# Substitutions in a minibinder against a Velvet domain-containing protein

The target is a Velvet domain-containing protein, possibly a single domain of it, and the binder is a helical design of 93 residues. All structures and binding changes described here come from computation, and none has been observed in an experiment.

Target sequence: MPEHTVECTFIIEPPVKVQCGGSLYPPFLLQLSKTGDDSQSTYVANITLLNENGENVSDALLGPKSAQGAFRPDSEGSYLFAFPESQISTEGTFHLRADIYKMEQGLRLVTQVSSRDIDATGNTVPRAIPTPEEEEKMEIARQAGALK

Starting design: SNPNYLASPRVRRLLGGSERAIKYFEALVRISEDPEIVEQKLIALARAIKAGDEKAVRRLQREILEVQNGSHEAEILLDLFILEMRKVVEAEQ

Structure prediction before any mutation:
């Protein structure tokens, strides 16, 4: 049994405010780290949209809800997950829960992580400008193949 | 269930030799209580994706989930299978 615990975080959080039907931008990024695995291992993330009552309202989440992790070379077993075309179709306050699985015979749940809250509104919301830190993380994700 | 299921050479060719698509296909069959039925529906699904028949894709997706009793695990694997098959089709164009 391995002694160390994997870690998963949103290294880019989803935006705090988004227009309904607008893409979540900057694209949120998940990083699973400290797995001890290499590029031969397969990790999968699934995202669920939750409302203020903790109810699963993923029917309001548009775009793919599952993604295979992109291995980060030279990273002690780190994997990146992105969902760059995600949209929320209804108004409200939500957050994302990411469930991370390792693929063996089937899917084995490894860890879960929740995002900050997202306020989805019918009003126009200007597209956020990524910070220099977010731009750097997005570039790392492109080089790993998690983003275009 | 058939925990040792392996895709045949014919199935592997249908999936364009994509190791990711094959992996998800095999996992879906292995977790099923009706592996033969799920295998046949997945073969039909792969053909529907290659043909661009989106109505058949949605119908088969629903049917496979019904055979799998709406399992969340099956839903995730099926979504990933469809995504990978779309990449296979794009690469063949």
């Amino acid at each position: 049994m391995p002694e160390h615990t994997v870690e998963c975080t949103f290294i880019i959080e989803p935006p705090v405010k988004v227009q309904c039907g607008g893409s979540l931008y900057p694209p949120f990024l998940l990083q699973l780290s400290k797995t001890g695995d290499d590029s031969q291992s397969t990790y999968v993330a699934n995202i669920t949209l939750l409302n203020e009552n903790g109810e699963n309202v993923s029917d309001a989440l548009l775009g793919p809800k599952s993604a295979q992790g992109a291995f980060r070379p030279d990273s002690e077993g780190s994997y990146l997950f992105a969902f760059p075309e995600s949209q929320i179709s209804t108004e409200g306050t939500f957050h994302l829960r990411a469930d991370i699985y390792k693929m063996e015979q089937g899917l084995r749940l490894v860890t879960q992580v929740s995002s900050r809250d997202i306020d989805a509104t019918g009003n126009t919301v200007p597209r956020a400008i990524p910070t220099p830190e977010e731009e750097e993380k997005m570039e790392i994700a492109r080089q790993a193949g998690a983003l275009k | 269930s058939n925990p040792n299921y392996l895709a045949s050479p014919r199935v592997r060719r249908l999936l364009g030799g994509s190791e990711r698509a094959i992996k998800y296909f095999e996992a879906l069959v292995r977790i099923s209580e009706d592996p033969e039925i799920v295998e046949q529906k997945l073969i039909a699904l792969a053909r529907a994706i290659k043909a661009g028949d989106e109505k058949a894709v949605r119908r088969l997706q629903r049917e496979i989930l019904e055979v799998q009793n709406g399992s969340h695990e099956a839903e995730i694997l099926l979504d990933l299978f469809i995504l990978e098959m779309r990449k296979v089709v794009e690469a063949e164009q």

The binder rests two helices against the target's strands and adjoining loops. On helix 2, Arg20 lies against target Gln68, Lys23 hydrogen-bonds to target Thr42, and Tyr24 hydrogen-bonds to Gln68. Both Lys23 and Tyr24 also touch target Met103.

On helix 5, His72 hydrogen-bonds to target Asn46, and Glu73 to the backbone of target Leu107. Binder Ile76, Leu77, Leu80 and Leu83 form a nonpolar stripe across the target's Asn46, Tyr101, Leu107, Val44, Ser66, Ala67 and Pro64.

## 1. V57I

V57I is predicted to be harmless, with no clear change in binding. Binder position 57 is on helix 4, where neither valine nor the slightly larger isoleucine keeps any contact with the target. Val57 stays.

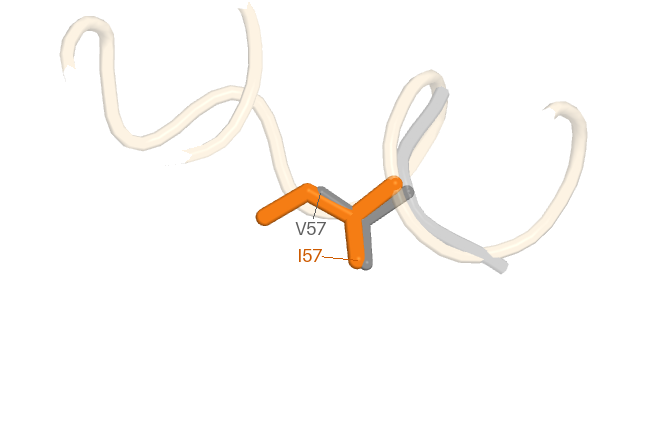
V57I, with the old side chain in gray and the new one in orange; target residues, blue in these close-ups, are too distant to appear here. These views use one predicted model apiece and draw its polar contacts as dashes; the description keeps to bonds found in a majority of the models.

## 2. D79E

The prediction for D79E is that it is helpful. On helix 5, Asp79 only grazes target Ser66. Glu79 lies against target Pro64 and Lys65 and hydrogen-bonds to the backbone of Lys65 and Ser66, as well as to the Ser66 side chain. The charge is unchanged, so the extra methylene probably brings the carboxylate within reach of these donors. This mutant becomes the best design so far.

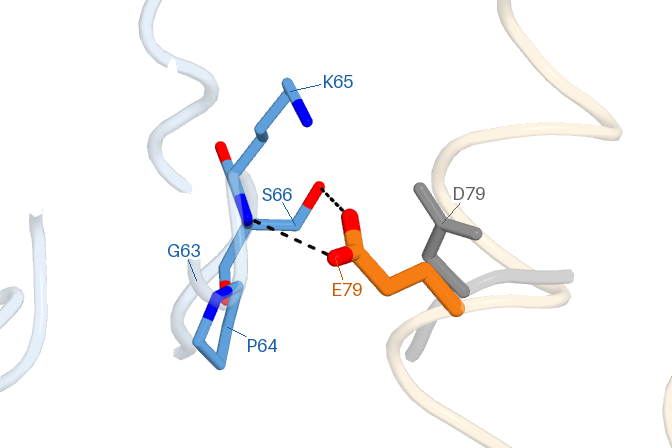
D79E beside target Gly63, Pro64, Lys65 and Ser66.

## 3. R20S

R20S is predicted to be helpful. Arg20, on helix 2, leans against target Gln68, whereas Ser20 hydrogen-bonds to it. A short hydroxyl side chain may suit this amide because it makes a directed bond without having to immobilize a long, flexible chain. Ser20 is carried forward.

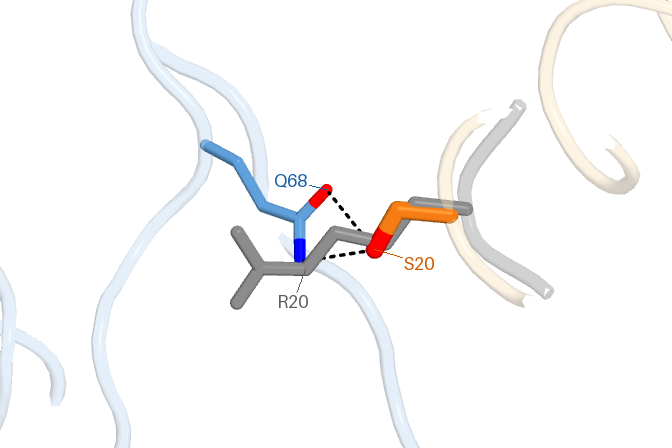
R20S with target Gln68.

## 4. L83Q

For L83Q, the predicted effect is neutral. The helix 5 leucine rests on target Pro64, while glutamine hydrogen-bonds to the backbone of target Ser66. Binder Leu77 also picks up target Met103. Trading a nonpolar contact for a polar one appears to come out even, and the best design so far keeps Leu83.

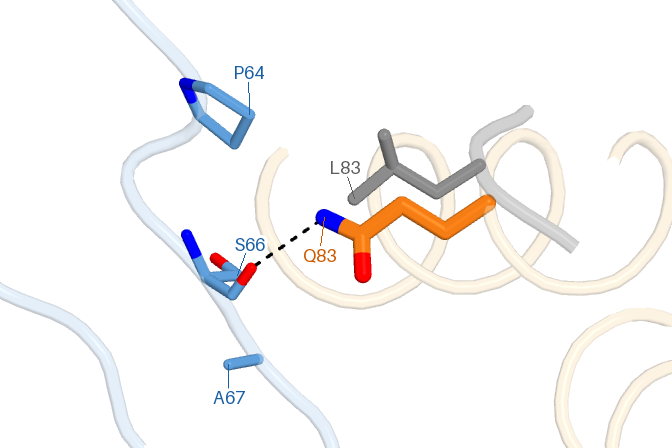
L83Q near target Pro64, Ser66 and Ala67.

## 5. E79R

E79R is predicted to be harmful. Arg79 still touches target Lys65 and Ser66 and hydrogen-bonds to target Asn46 and Ser66, but the backbone bonds are gone. Binder His72 also loses Asn46, and binder Leu83 leaves target Pro64. Arginine's side chain donates hydrogen bonds, so it probably cannot replace a carboxylate facing backbone NH groups. Glu79 stays.

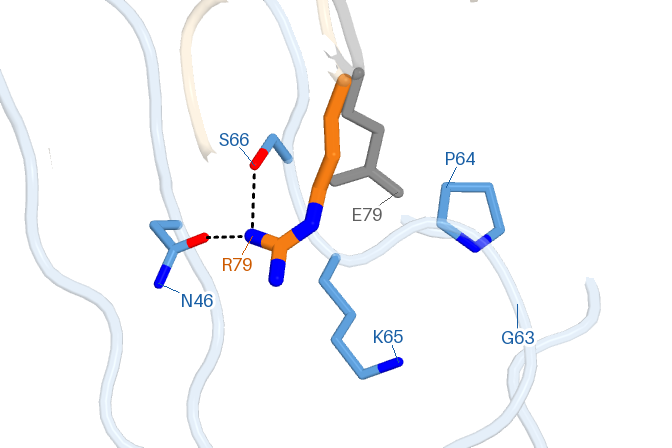
E79R among target Asn46, Pro64, Lys65 and Ser66.

## 6. A21V + L78V + L80V + L83Q

Together, A21V + L78V + L80V + L83Q are predicted to be helpful. Binder positions 21 and 78 have no lasting contact with the target before or after. Val80 keeps target Ser66 and Ala67 but gives up Val44, and Gln83 again exchanges Pro64 for the Ser66 backbone.

Elsewhere, binder Tyr24 gains target Thr42 as Lys23 loses its bond there, Leu77 gains target Met103, and Glu84 meets target Gln68. The helices may be settling a little differently. L83Q was neutral alone and the others are not tested separately, so no single substitution can take the credit. All four enter the best design so far.

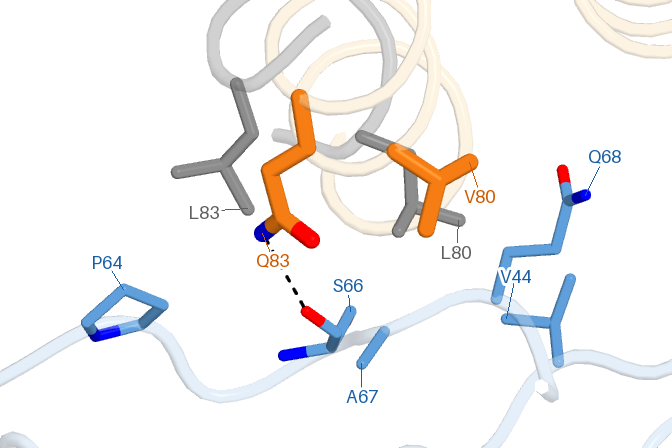
L80V and L83Q with target Val44, Pro64, Ser66, Ala67 and Gln68.

## 7. K23M + E73Y + I76H + Q83F

The combination K23M + E73Y + I76H + Q83F is predicted to be very harmful. The mutant cannot be placed reliably on the target, so its contacts are unknown. It replaces the side chains that touch target Met103, bond to the backbones of target Leu107 and Ser66, and cover target Asn46, Tyr101 and Leu107. Putting a polar histidine in place of the binder's Ile76 could be costly, but the cause cannot be isolated. None is kept.

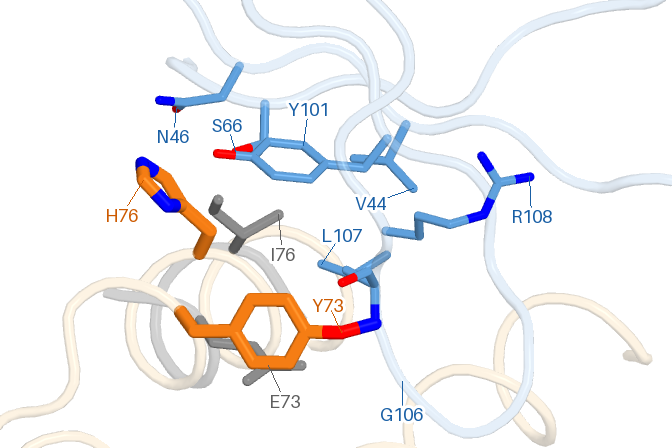
I76H and E73Y near target Val44, Asn46, Tyr101 and Leu107.

## 8. E84W

E84W comes out as harmful in the prediction. Both side chains at this helix 5 position lie against target Gln68. Meanwhile, binder Lys23 leaves target Met103 to bond with target Thr42 and the Gln40 backbone, and binder Ala27 meets Met103. These contacts do not clearly explain the loss, though the bulky indole may shift the binder. Glu84 is retained.

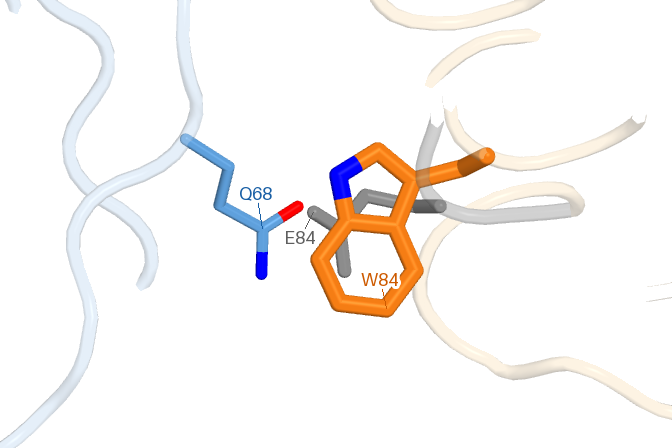
E84W next to target Gln68.

## 9. Y24M

Y24M is predicted to be harmful. Tyr24 spreads from helix 2 over target Thr42, Val44, Gln68 and Met103, and hydrogen-bonds to Gln68. Methionine keeps only the nonbonded contacts with Gln68 and Met103, although binder Lys23 regains its bond to Thr42. The site seems to favor a broad ring with a polar tip, and Tyr24 stays.

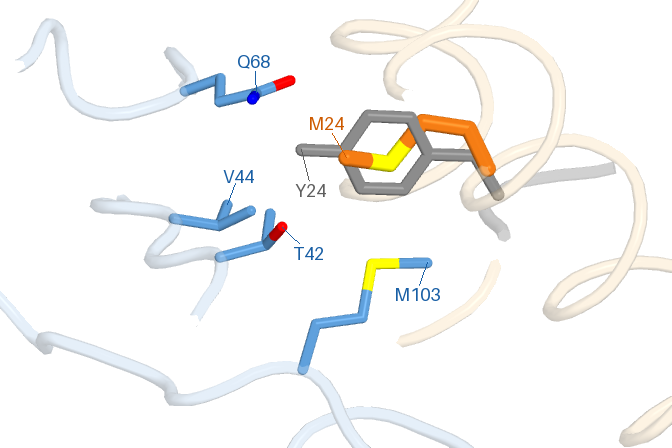
Y24M against target Thr42, Val44, Gln68 and Met103.

## 10. L77T

L77T is predicted to be harmless. Leu77, on helix 5, sits against target Met103 and Leu107, which the shorter threonine hardly reaches. Binder His72 loses target Asn46, but binder Ala27, Val80 and Lys23 gain target Met103, Val44 and the Gln40 backbone, respectively. Those gains may offset the losses. With no clear benefit, Leu77 remains.

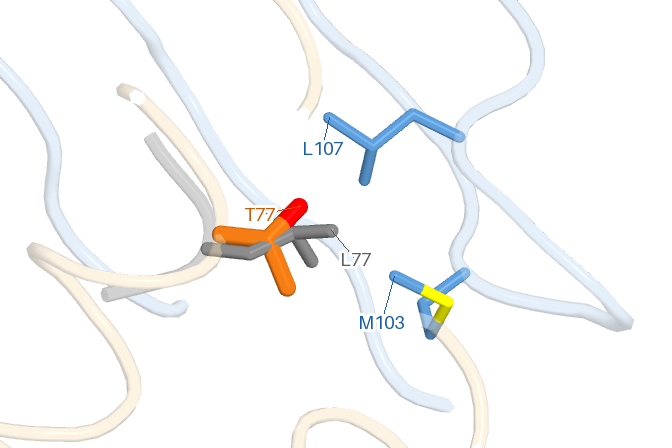
L77T with target Met103 and Leu107.

## 11. Y24K + H72F + E79D + K87R

A very harmful effect is predicted for Y24K + H72F + E79D + K87R. Lys24 keeps target Met103 and a bond to Gln68 but loses Thr42 and Val44. Phe72 cannot make histidine's bond to target Asn46 and only brushes Tyr101, while Asp79 loses glutamate's hydrogen bonds around target Ser66.

Arg87 bonds to the backbone of target Gly145, which lysine scarcely reached, and binder Lys23 and Glu73 gain target Gln40 and Gly106. The losses seem to outweigh these additions, though their shares are unknown. The set is dropped.

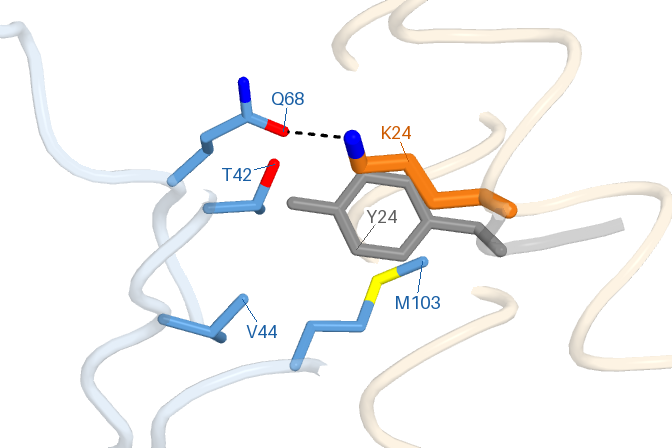
Y24K with target Thr42, Val44, Gln68 and Met103.

## 12. E79D

On its own, E79D is predicted to be harmful. Asp79 touches target Ser66 but loses Pro64 and the hydrogen bonds to Lys65 and Ser66. Binder His72 also lets go of target Asn46. This reversal of mutant 2 supports the inference that position 79 needs reach as well as a carboxylate. Glu79 stays.

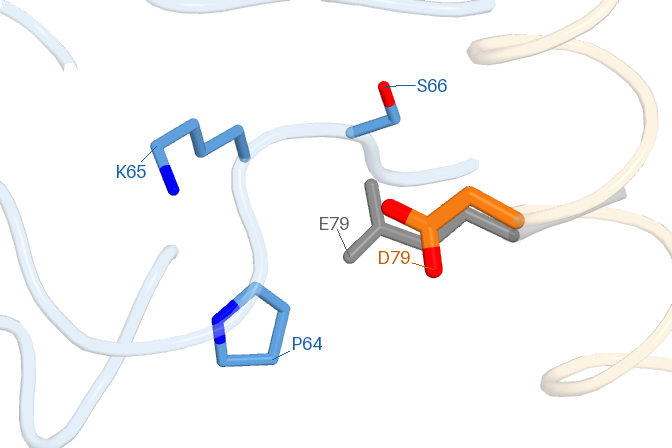
E79D beside target Pro64, Lys65 and Ser66.

## 13. P3D

The prediction rates P3D as neutral. In a loop near the binder's N-terminus, proline and aspartate alike only skim target Gln105, so the added charge probably has little to engage. Pro3 is kept.

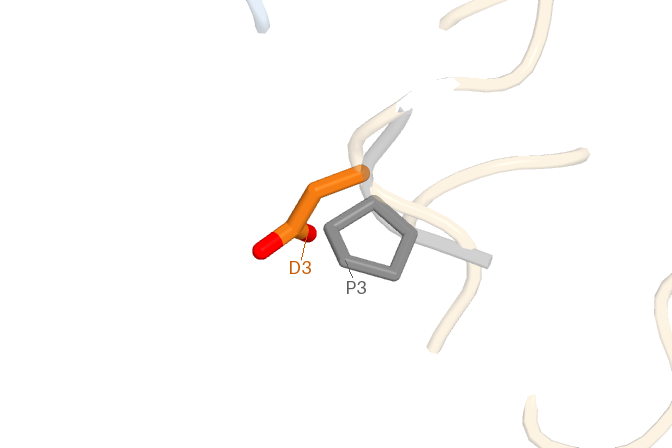
P3D, with no target residue near enough to be drawn.

## 14. K23Y

K23Y is predicted to be very harmful. Like lysine, the tyrosine on helix 2 touches target Met103, and it adds hydrogen bonds to the backbone of target Met103 and Glu104. The contacts do not account for the outcome, which shows that extra hydrogen bonds need not improve a design. Lys23 stays.

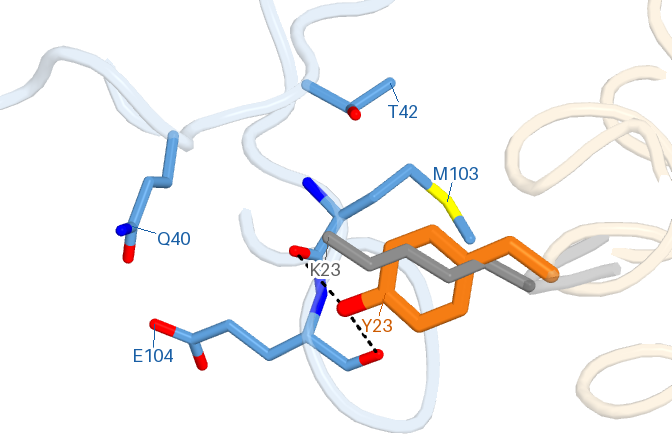
K23Y near target Gln40, Thr42, Met103 and Glu104.

## 15. Y24F + R30N + E73D + L77F

As a group, Y24F + R30N + E73D + L77F are predicted to be harmful. Phe24 still covers target Val44, Gln68 and Met103, but loses Thr42 and, lacking a hydroxyl, the bond to Gln68. Asn30 gives up arginine's bond to target Gln105. Asp73 preserves the contacts with target Leu107, and Phe77 adds target Gly106.

Binder Lys23 and Gln83 gain target Thr42 and Pro64, while binder His72 and Glu84 lose Asn46 and Gln68. The missing polar contacts are a plausible cause, but no substitution is isolated and none is carried forward.

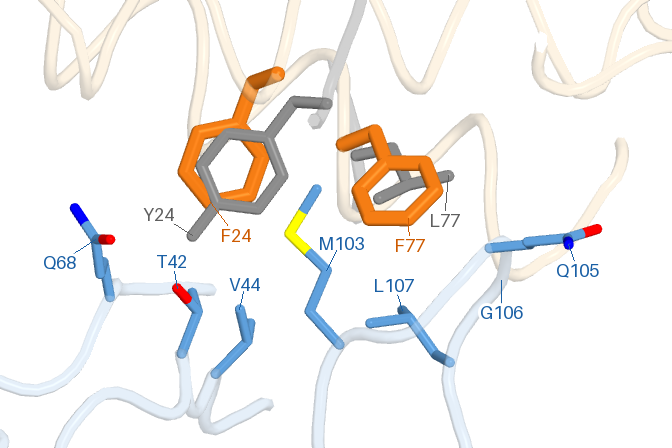
Y24F and L77F with target Thr42, Val44, Gln68, Met103, Gly106 and Leu107.

## 16. K23R + Y24V + R30F + Q83R

K23R + Y24V + R30F + Q83R is predicted to be very harmful. Arg23 trades target Met103 for bonds to Thr42 and the Gln40 backbone. Val24 retains only Met103, and Phe30 touches target Gln105 without bonding to it. Arg83 keeps the bond to the target's Ser66 backbone and adds Pro64.

Binder Ala27 and Val80 gain target Met103 and Val44, but Ser20 also loses its bond to target Gln68. Shrinking Tyr24 probably contributes, given mutant 9, though the other substitutions may matter too. The best design so far is unchanged.

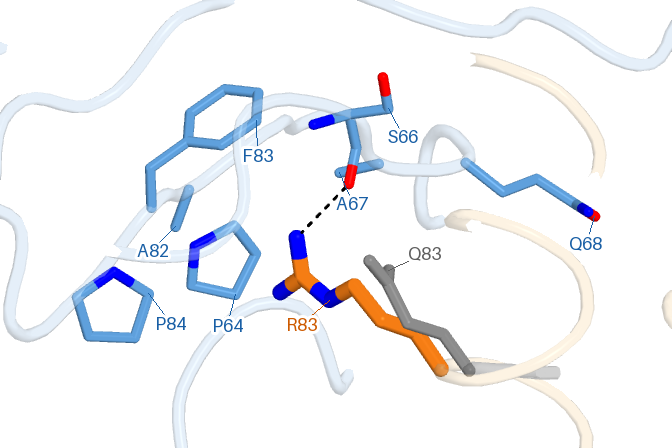
Q83R near target Pro64, Ser66, Ala67 and Gln68.

## 17. L77I

For L77I, the prediction is a harmless change. Isoleucine keeps target Leu107 but loses Met103, as does binder Lys23, while binder Val80 gains target Val44. As with threonine, the position seems to tolerate less contact with Met103. Leu77 is retained.

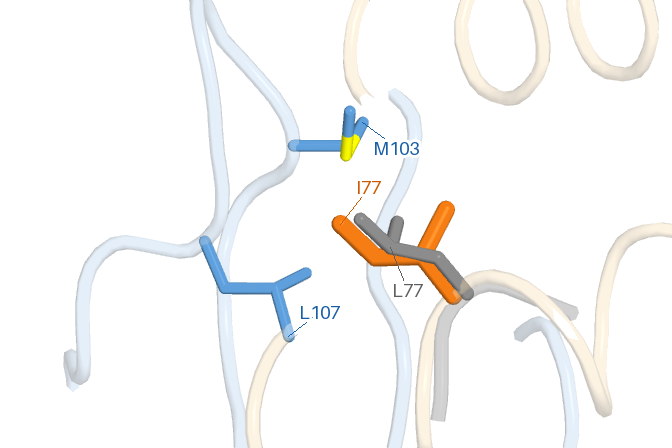
L77I with target Met103 and Leu107.

## The final design and what the target wants

The best design overall is mutant 6, carrying R20S + A21V + L78V + D79E + L80V + L83Q. It is predicted to bind far better than the starting design, and its interface is modelled with confidence.

Final design: SNPNYLASPRVRRLLGGSESVIKYFEALVRISEDPEIVEQKLIALARAIKAGDEKAVRRLQREILEVQNGSHEAEILVEVFIQEMRKVVEAEQ

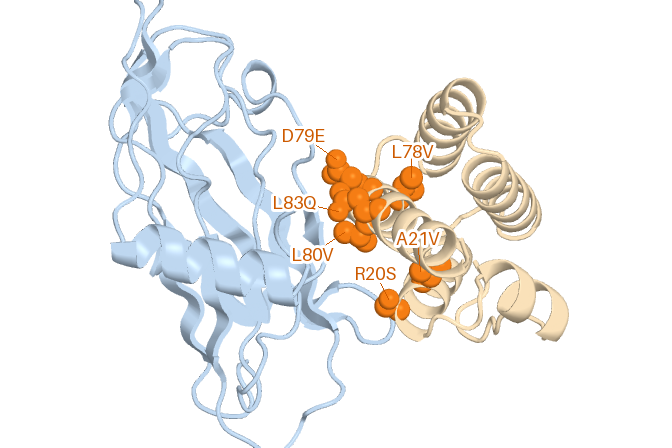
The final complex, with the target in pale blue, the binder in pale orange and the side chains that differ from the start as orange spheres.

On helix 5, the predictions favor glutamate at binder position 79, long enough to accept hydrogen bonds from the target's Lys65 and Ser66 backbone. On helix 2, they favor tyrosine at 24, covering target Thr42, Val44 and Met103 while bonding to Gln68. They also prefer serine to arginine at 20, where it bonds to the same glutamine.

Around these, the favored design keeps nonpolar Ile76 over target Tyr101 and Leu107, and Val80 over Ser66 and Ala67. Its polar Arg30, His72 and Glu73 bond to target Gln105, Asn46 and the Leu107 backbone. These five positions were changed only in combinations, so their individual needs are less certain. Position 77 accepts leucine, isoleucine or threonine, and 83 accepts leucine or glutamine.

The predictions weigh against aspartate or arginine at 79, methionine at 24, and large aromatics in the form of tyrosine at 23 or tryptophan at 84. Every mutant that replaces Tyr24 fares worse, while the changes at 3 and 57, which have little or no contact with the target, offer no predicted gain.